Substitutions in a minibinder for an HxlR family regulator

The target was an HxlR family transcriptional regulator from Cytophagales.

Target sequence: MNEPSQRTLKSDETTQLVLKKTLDIVCGKWRLYIIFQLTDQACRYGELRRRIPQVSEKVLVQELKELVGLGVIEKTTYNETPPRVEYRLTERGRKVLPILLQLKTVGETFLEV

Starting binder sequence: GPKLSKGIIRKYARYAEAFPEGTEQDFVDYMMGIDVTEDYDDDDEMIEARKELAREFFAANQERLAKEAAQ

Here is the predicted structure of the unmutated complex.
């Protein structure tokens, strides 16, 4: 279903969709850990696994897949033999990164450090 | 354990043969990174089966390379 050409969502429905998308991006124990590793450079899977040693591989794979599907990160496959595969922030992911960094204040407040 | 398709098996074999340098764990990590966005079952058993497959093909390729070097 889909109303292909018209913006028929009401203001309340649009607000709910925006909030849902926000929660999808930020609600995951490891999502910010992954996003912050990609701040300055792309990483291969093994690099991410080593930099976040507390996360299990099942969870890391699941979180990467979700972040790719949400459009926050992207998987780039370079045309080499064997192919080189890296993860990086998308333009949209990079645009929201400053806001995501501010979420650290929540933890700082409750840890009283 | 879980059955891996012939396509997956061929892929892992081909990638192991092309993976010229690194440890077994480097190759396992490489294949896991390749597979992240594939339509695979992500349960623990399937993940472990794919890792075991990667280890098997890595070892087979190392044996092949060792035989070639001895010639």

All structures and outcomes here were predicted by computation, and none was measured experimentally.

1. Flag on binder substitution Ala18Gln: a large predicted loss of affinity. Ala18, in helix 1, had rested against target Pro82, whereas the variant could not be placed reliably on the target. A longer, polar side chain may have been a poor match for that nonpolar ring. The starting design remained the incumbent.

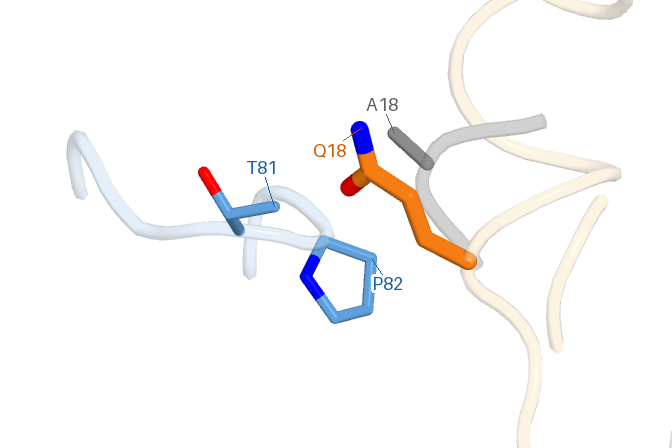
Ala18Gln near target Thr81 and Pro82, with the old side chain gray, the new one orange and target residues blue. In every panel, a dashed line is a polar contact in that particular model; only those that persist from model to model count as bonds in the text.

2. With Ile34Leu, the modelled complex seemed more tightly bound. This helix 2 position kept its backbone hydrogen bond to target Lys75 but stopped packing against target Val85, while binder Asp29 gained contact with target Tyr45. Moving the side-chain branch away from the backbone generally suits a helix, which may have helped. The design became the incumbent.

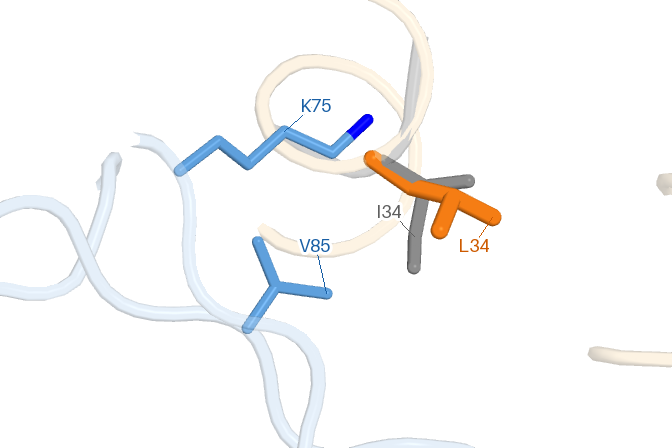
Ile34Leu with target Lys75 and Val85.

3. Binding was examined for Asp42Asn, and the prediction was a large loss relative to the incumbent. Asp42, in a binder loop, had only grazed target Lys58, yet its neutral counterpart left no dependable binding arrangement. So faint a contact did not explain the loss. The substitution was dropped.

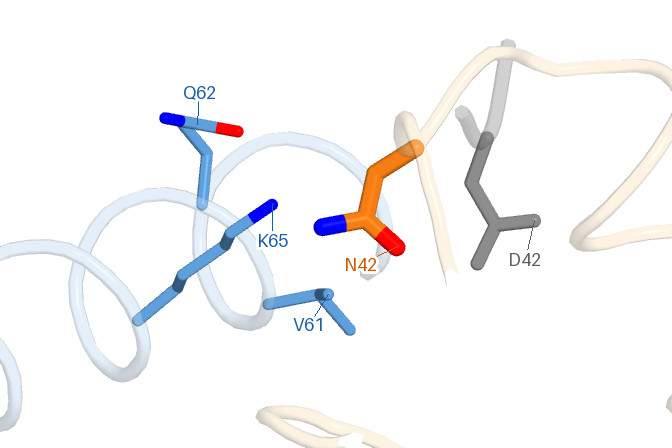
Asp42Asn with target Val61, Gln62 and Lys65.

4. The Asp43Ser variant's predicted affinity was higher than the incumbent's. Neither residue at this loop position touched the target consistently, but the neighboring Asp42 now packed against target Val61. Removing one charge from an acidic stretch of the binder may have let the loop settle differently. Asp43Ser was carried forward with Ile34Leu.

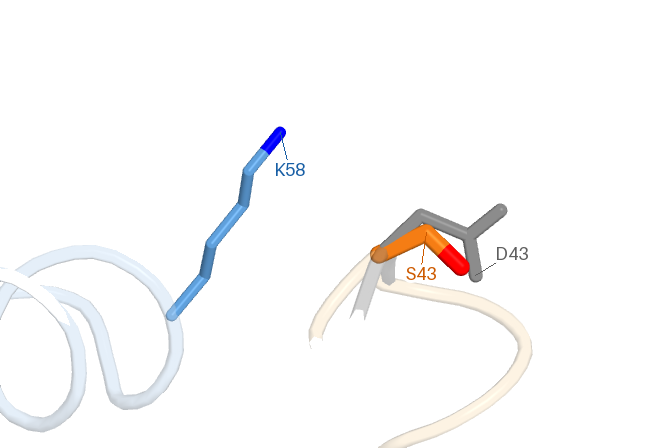
Asp43Ser with target Lys58.

5. For Asp29Leu, the predicted affinity flag was sharply down. Asp29, in helix 2, had formed salt bridges with target Arg49 and Arg50 and packed against target Tyr45 and Gly46. The leucine variant had no well-defined placement. Losing both salt bridges probably outweighed any relief of repulsion from nearby target Glu57, and Asp29 was retained.

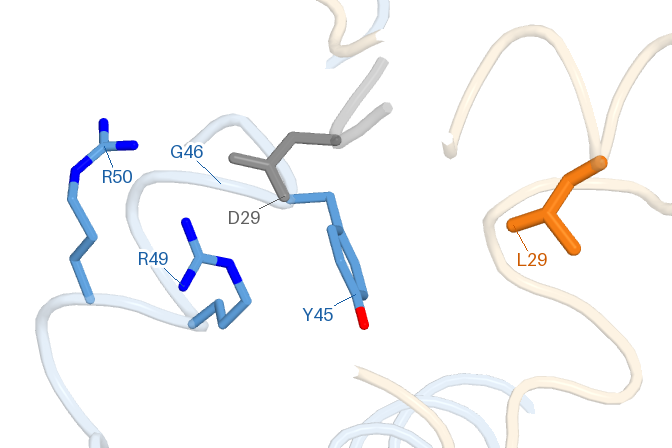
Asp29Leu, laid onto the earlier design's pose, with target Tyr45, Gly46, Arg49 and Arg50.

6. Flag on Thr37Glu: a predicted loss of affinity. Thr37, in the loop after helix 2, had packed against target Lys75 and hydrogen-bonded to it. Glutamate made a salt bridge instead and packed against target Val68 and Lys75, but binder Tyr15 and Tyr30 both lost contact with target Pro82. The longer side chain may have shifted the binder, gaining locally at a cost elsewhere. Thr37 stayed.

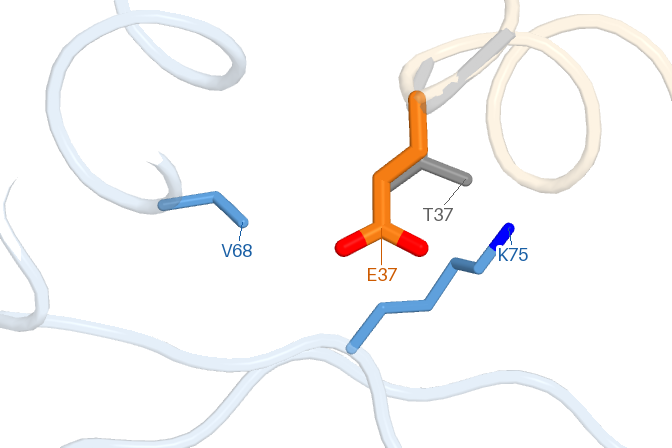
Thr37Glu with target Val68 and Lys75.

7. With Asp42Asn, now made alongside Ser43, the modelled complex seemed more tightly bound. In the incumbent, Asp42 had packed against target Val61 and formed a salt bridge with target Lys65. Asparagine only brushed target Lys58 and Val61, so the contacts did not explain the gain. This design became the incumbent. It differed from design 3 only at binder position 43, showing that one neighbor could reverse a substitution's predicted effect.

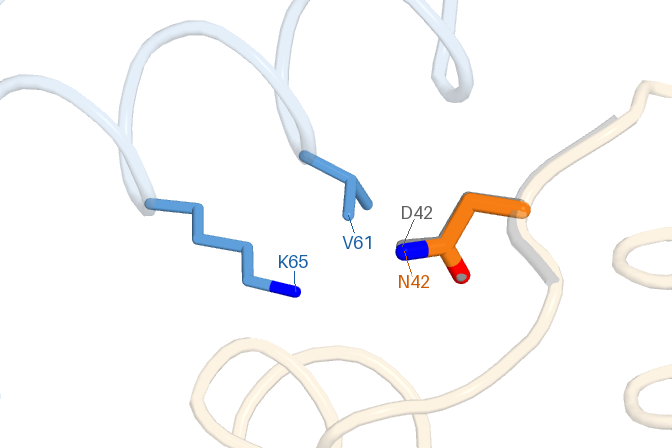
Asp42Asn with target Val61 and Lys65.

8. Computed binding for Thr37Tyr showed a large loss relative to the incumbent. Threonine had supplied packing and a hydrogen bond at target Lys75, while tyrosine gave no trustworthy model of the complex. Taken with Thr37Glu, this suggested that the loop position accommodated larger side chains poorly. The incumbent stood.

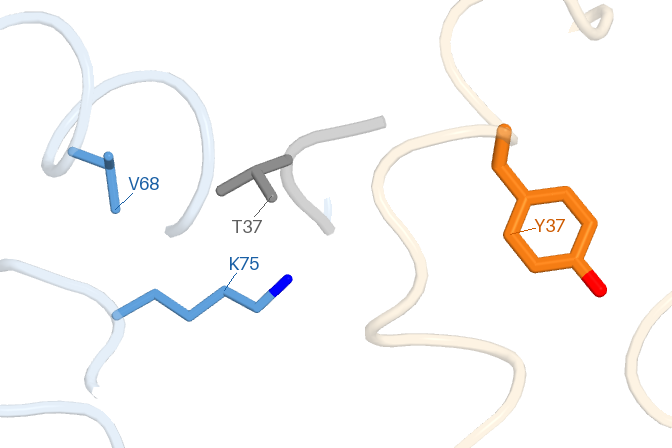
Thr37Tyr, laid onto the earlier design's pose, with target Val68 and Lys75.

9. The Tyr15Glu variant's affinity was predicted to exceed the incumbent's. Tyr15, in helix 1, had lain against target Pro82 and Pro83, whereas glutamate scarcely reached the latter. Binder Phe19 took over both prolines, and binder Pro20 moved from target Pro82 to Thr81. Binder Ala18 and Asp29 lost their packing against target Pro82 and Tyr45, respectively. Removing the tyrosine ring may have let Phe19 fit the target loop better. Glu15 was carried forward.

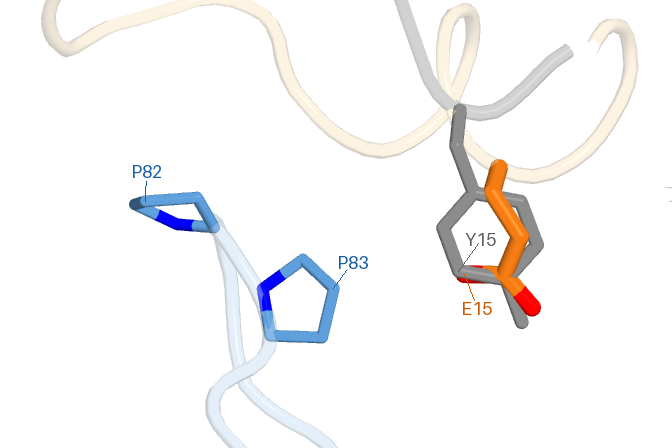
Tyr15Glu with target Pro82 and Pro83.

10. For Glu15Gln, the predicted affinity flag was about flat. Both side chains made only marginal contact with target Pro83. The negative charge thus appeared dispensable, supporting the inference that design 9 had benefited mainly from the removal of tyrosine. The incumbent kept Glu15.

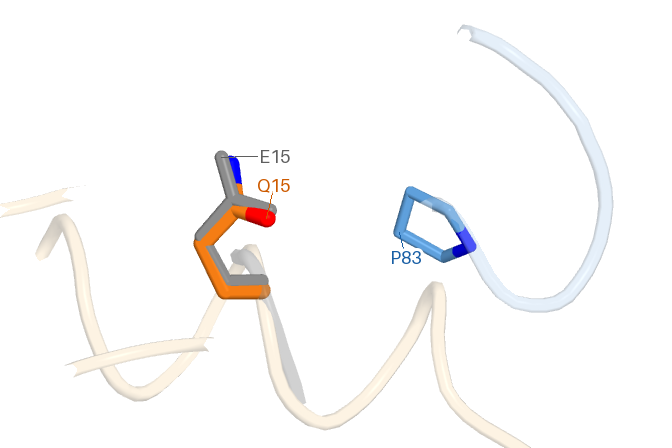
Glu15Gln with target Pro83.

11. Flag on Val36Gln: a large predicted drop in affinity. Val36, in helix 2, had nestled against target Leu64, Lys65 and Tyr87, and with glutamine no reliable binding mode emerged. Burying a polar amide in this largely nonpolar site was probably costly. The substitution was set aside.

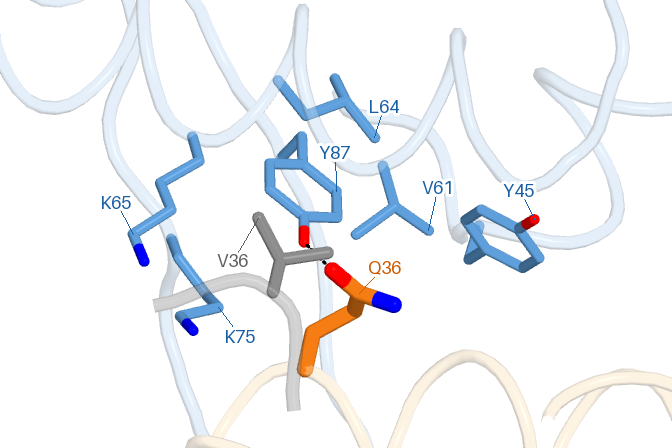
Val36Gln with target Tyr45, Val61, Leu64, Lys65, Lys75 and Tyr87.

12. With Val36Ile, the modelled complex seemed about as tightly bound as the incumbent. Isoleucine kept valine's partners and also reached target Val61, as did binder Asn42. The site apparently had room for one more carbon, though the extra packing brought no clear benefit. Val36 stayed.

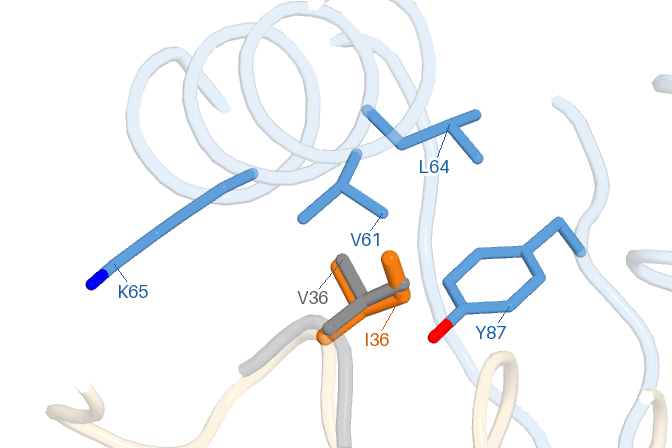
Val36Ile with target Val61, Leu64, Lys65 and Tyr87.

13. Binding was examined for Ala18Leu, and the prediction was near parity with the incumbent. Ala18 by now only skimmed target Thr81, Pro82 and Pro83, and leucine packed against the last of these. The contrast with Ala18Gln could have reflected leucine's nonpolar character or the intervening substitutions, and these designs did not separate the two. Ala18 was retained.

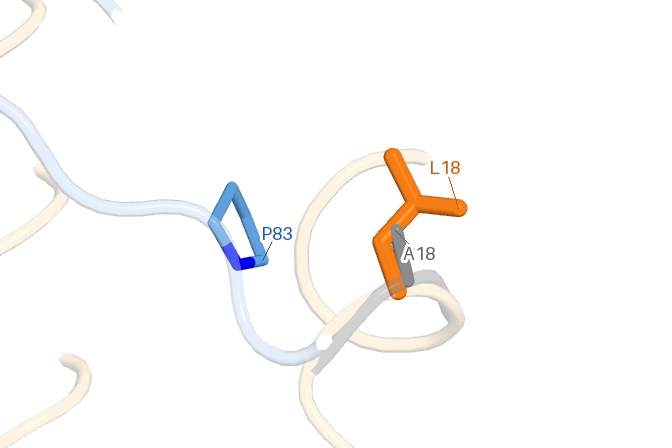
Ala18Leu with target Pro83.

14. Seemingly, the Val36Ala variant's computed affinity was much the same as the incumbent's. Alanine kept contact with target Leu64, gave up target Lys65 and Tyr87, and picked up target Val61. Binder Asp29 and Thr37 gained packing against target Tyr45 and Val68, respectively, which may have compensated for the smaller side chain. The incumbent was unchanged.

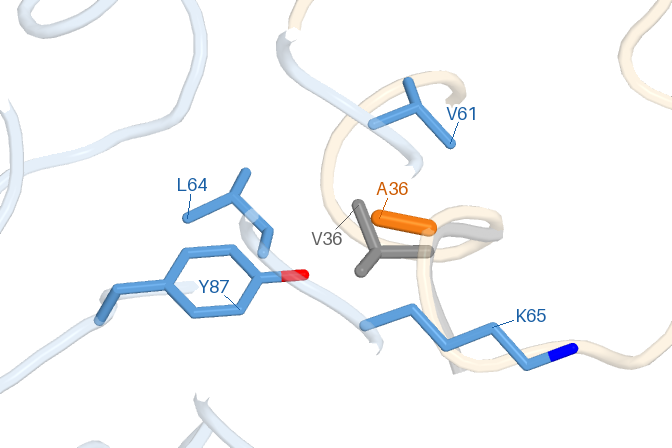
Val36Ala with target Val61, Leu64, Lys65 and Tyr87.

15. For Val36Phe, the predicted affinity flag was far down. Phenylalanine touched the same target residues as isoleucine had, but binder Thr37 lost its packing against target Lys75, and binder Glu38 lost its backbone hydrogen bond to target Lys65. The bulky ring probably pushed the adjoining loop out of position. It was not carried forward.

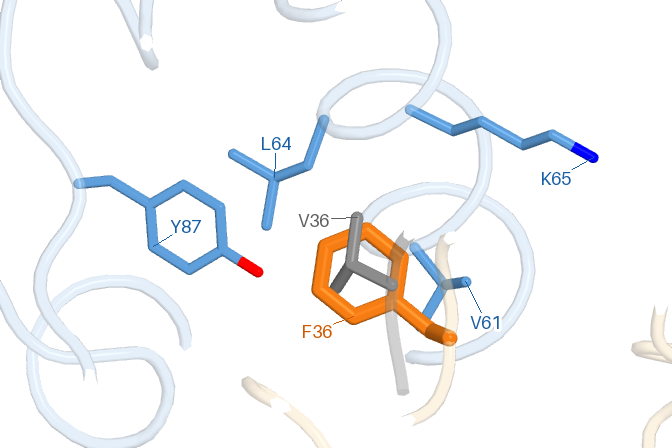
Val36Phe with target Val61, Leu64, Lys65 and Tyr87.

16. Flag on Val36Tyr: a large expected loss of affinity. Where valine had fitted against target Leu64, Lys65 and Tyr87, tyrosine left the binder's placement uncertain. Together with Val36Phe, this suggested that an aromatic ring was too large for the site. Val36 again stayed.

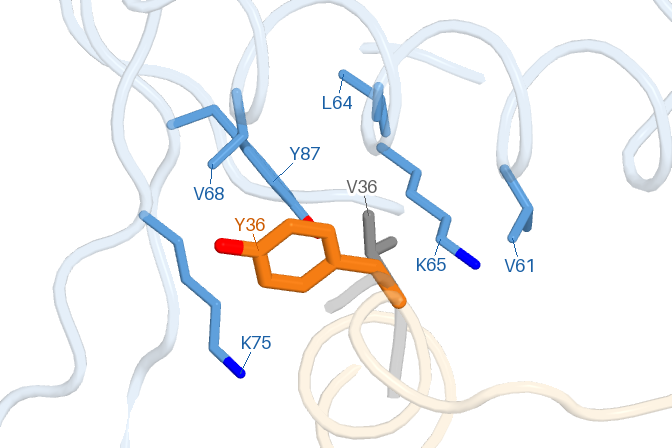
Val36Tyr with target Val61, Leu64, Lys65, Val68, Lys75 and Tyr87.

17. With Glu38Ser, the complex was predicted to be about as tightly bound as before. This binder loop residue hydrogen-bonded to target Lys65 through its backbone, and serine preserved that bond. This probably explained why losing both length and charge mattered little. Glu38 was kept.

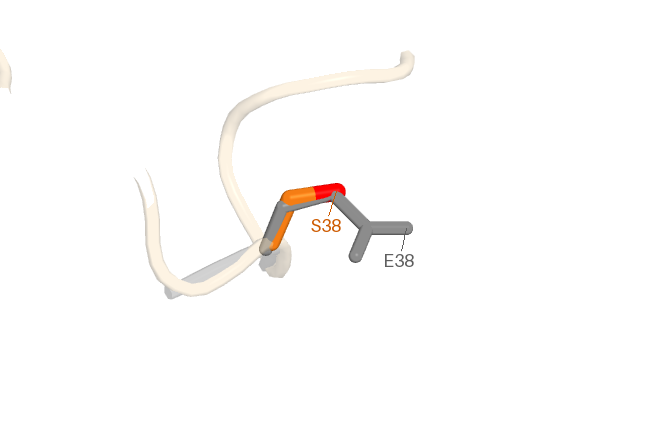
Glu38Ser, with no target residue close enough to be drawn.

18. Computed binding for Glu38Asp came out roughly level with the incumbent. The shorter acidic residue also maintained the backbone hydrogen bond to target Lys65, again suggesting that the main chain did the work at this position. The substitution was not adopted.

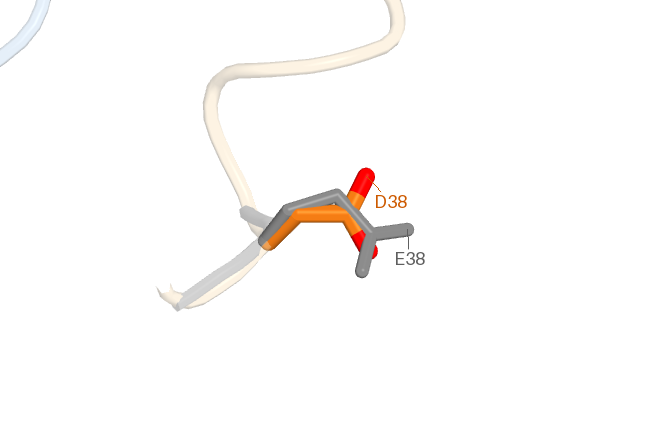
Glu38Asp, with no target residue near enough to be shown.

The best overall was design 9, carrying Tyr15Glu + Ile34Leu + Asp42Asn + Asp43Ser. Its predicted binding ranked far above that of the starting design, and its interface was modelled with confidence.

Final binder sequence: GPKLSKGIIRKYAREAEAFPEGTEQDFVDYMMGLDVTEDYDNSDEMIEARKELAREFFAANQERLAKEAAQ

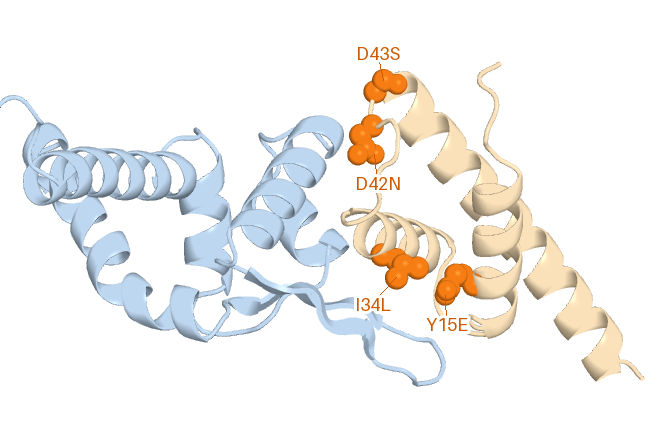
The whole final complex, with the target pale blue, the binder pale orange and side chains that differ from the start as orange spheres.

The predictions favored an interface built on binder helix 2. They preferred an acidic residue at position 29, facing target Arg49 and Arg50, and a small or medium aliphatic residue at 36, near target Leu64. Leucine was favored over isoleucine at 34, and in the final model it touched target Val85 while its backbone bonded to target Lys75. Binder Tyr30 lay against target Pro83, Arg84 and Val85, binder Met32 met target Tyr45, and the backbone of binder Gly33 bonded to target Tyr87, although these binder positions were never varied.

Around that helix, the favored arrangement put binder Phe19 and Pro20 against the target's Thr81 to Pro83 loop, with glutamate or glutamine replacing tyrosine at binder position 15. The loop after helix 2 did best with compact, hydrogen-bonding Thr37 and with Asn42 beside Ser43, while position 38 accepted glutamate, serine or aspartate. Further contacts, also never varied, were salt bridges from binder Asp39 and Lys51 to target Lys65 and Glu57, respectively, and packing of binder Asp44 and Ile47 against target Lys58.

In the binder, the predictions disfavored leucine at 29, glutamine or aromatic rings at 36, glutamate or tyrosine at 37, Asn42 while Asp43 remained, and glutamine at 18, at least in the starting design. Added local contacts did not improve predicted binding when a larger side chain disturbed the fit elsewhere.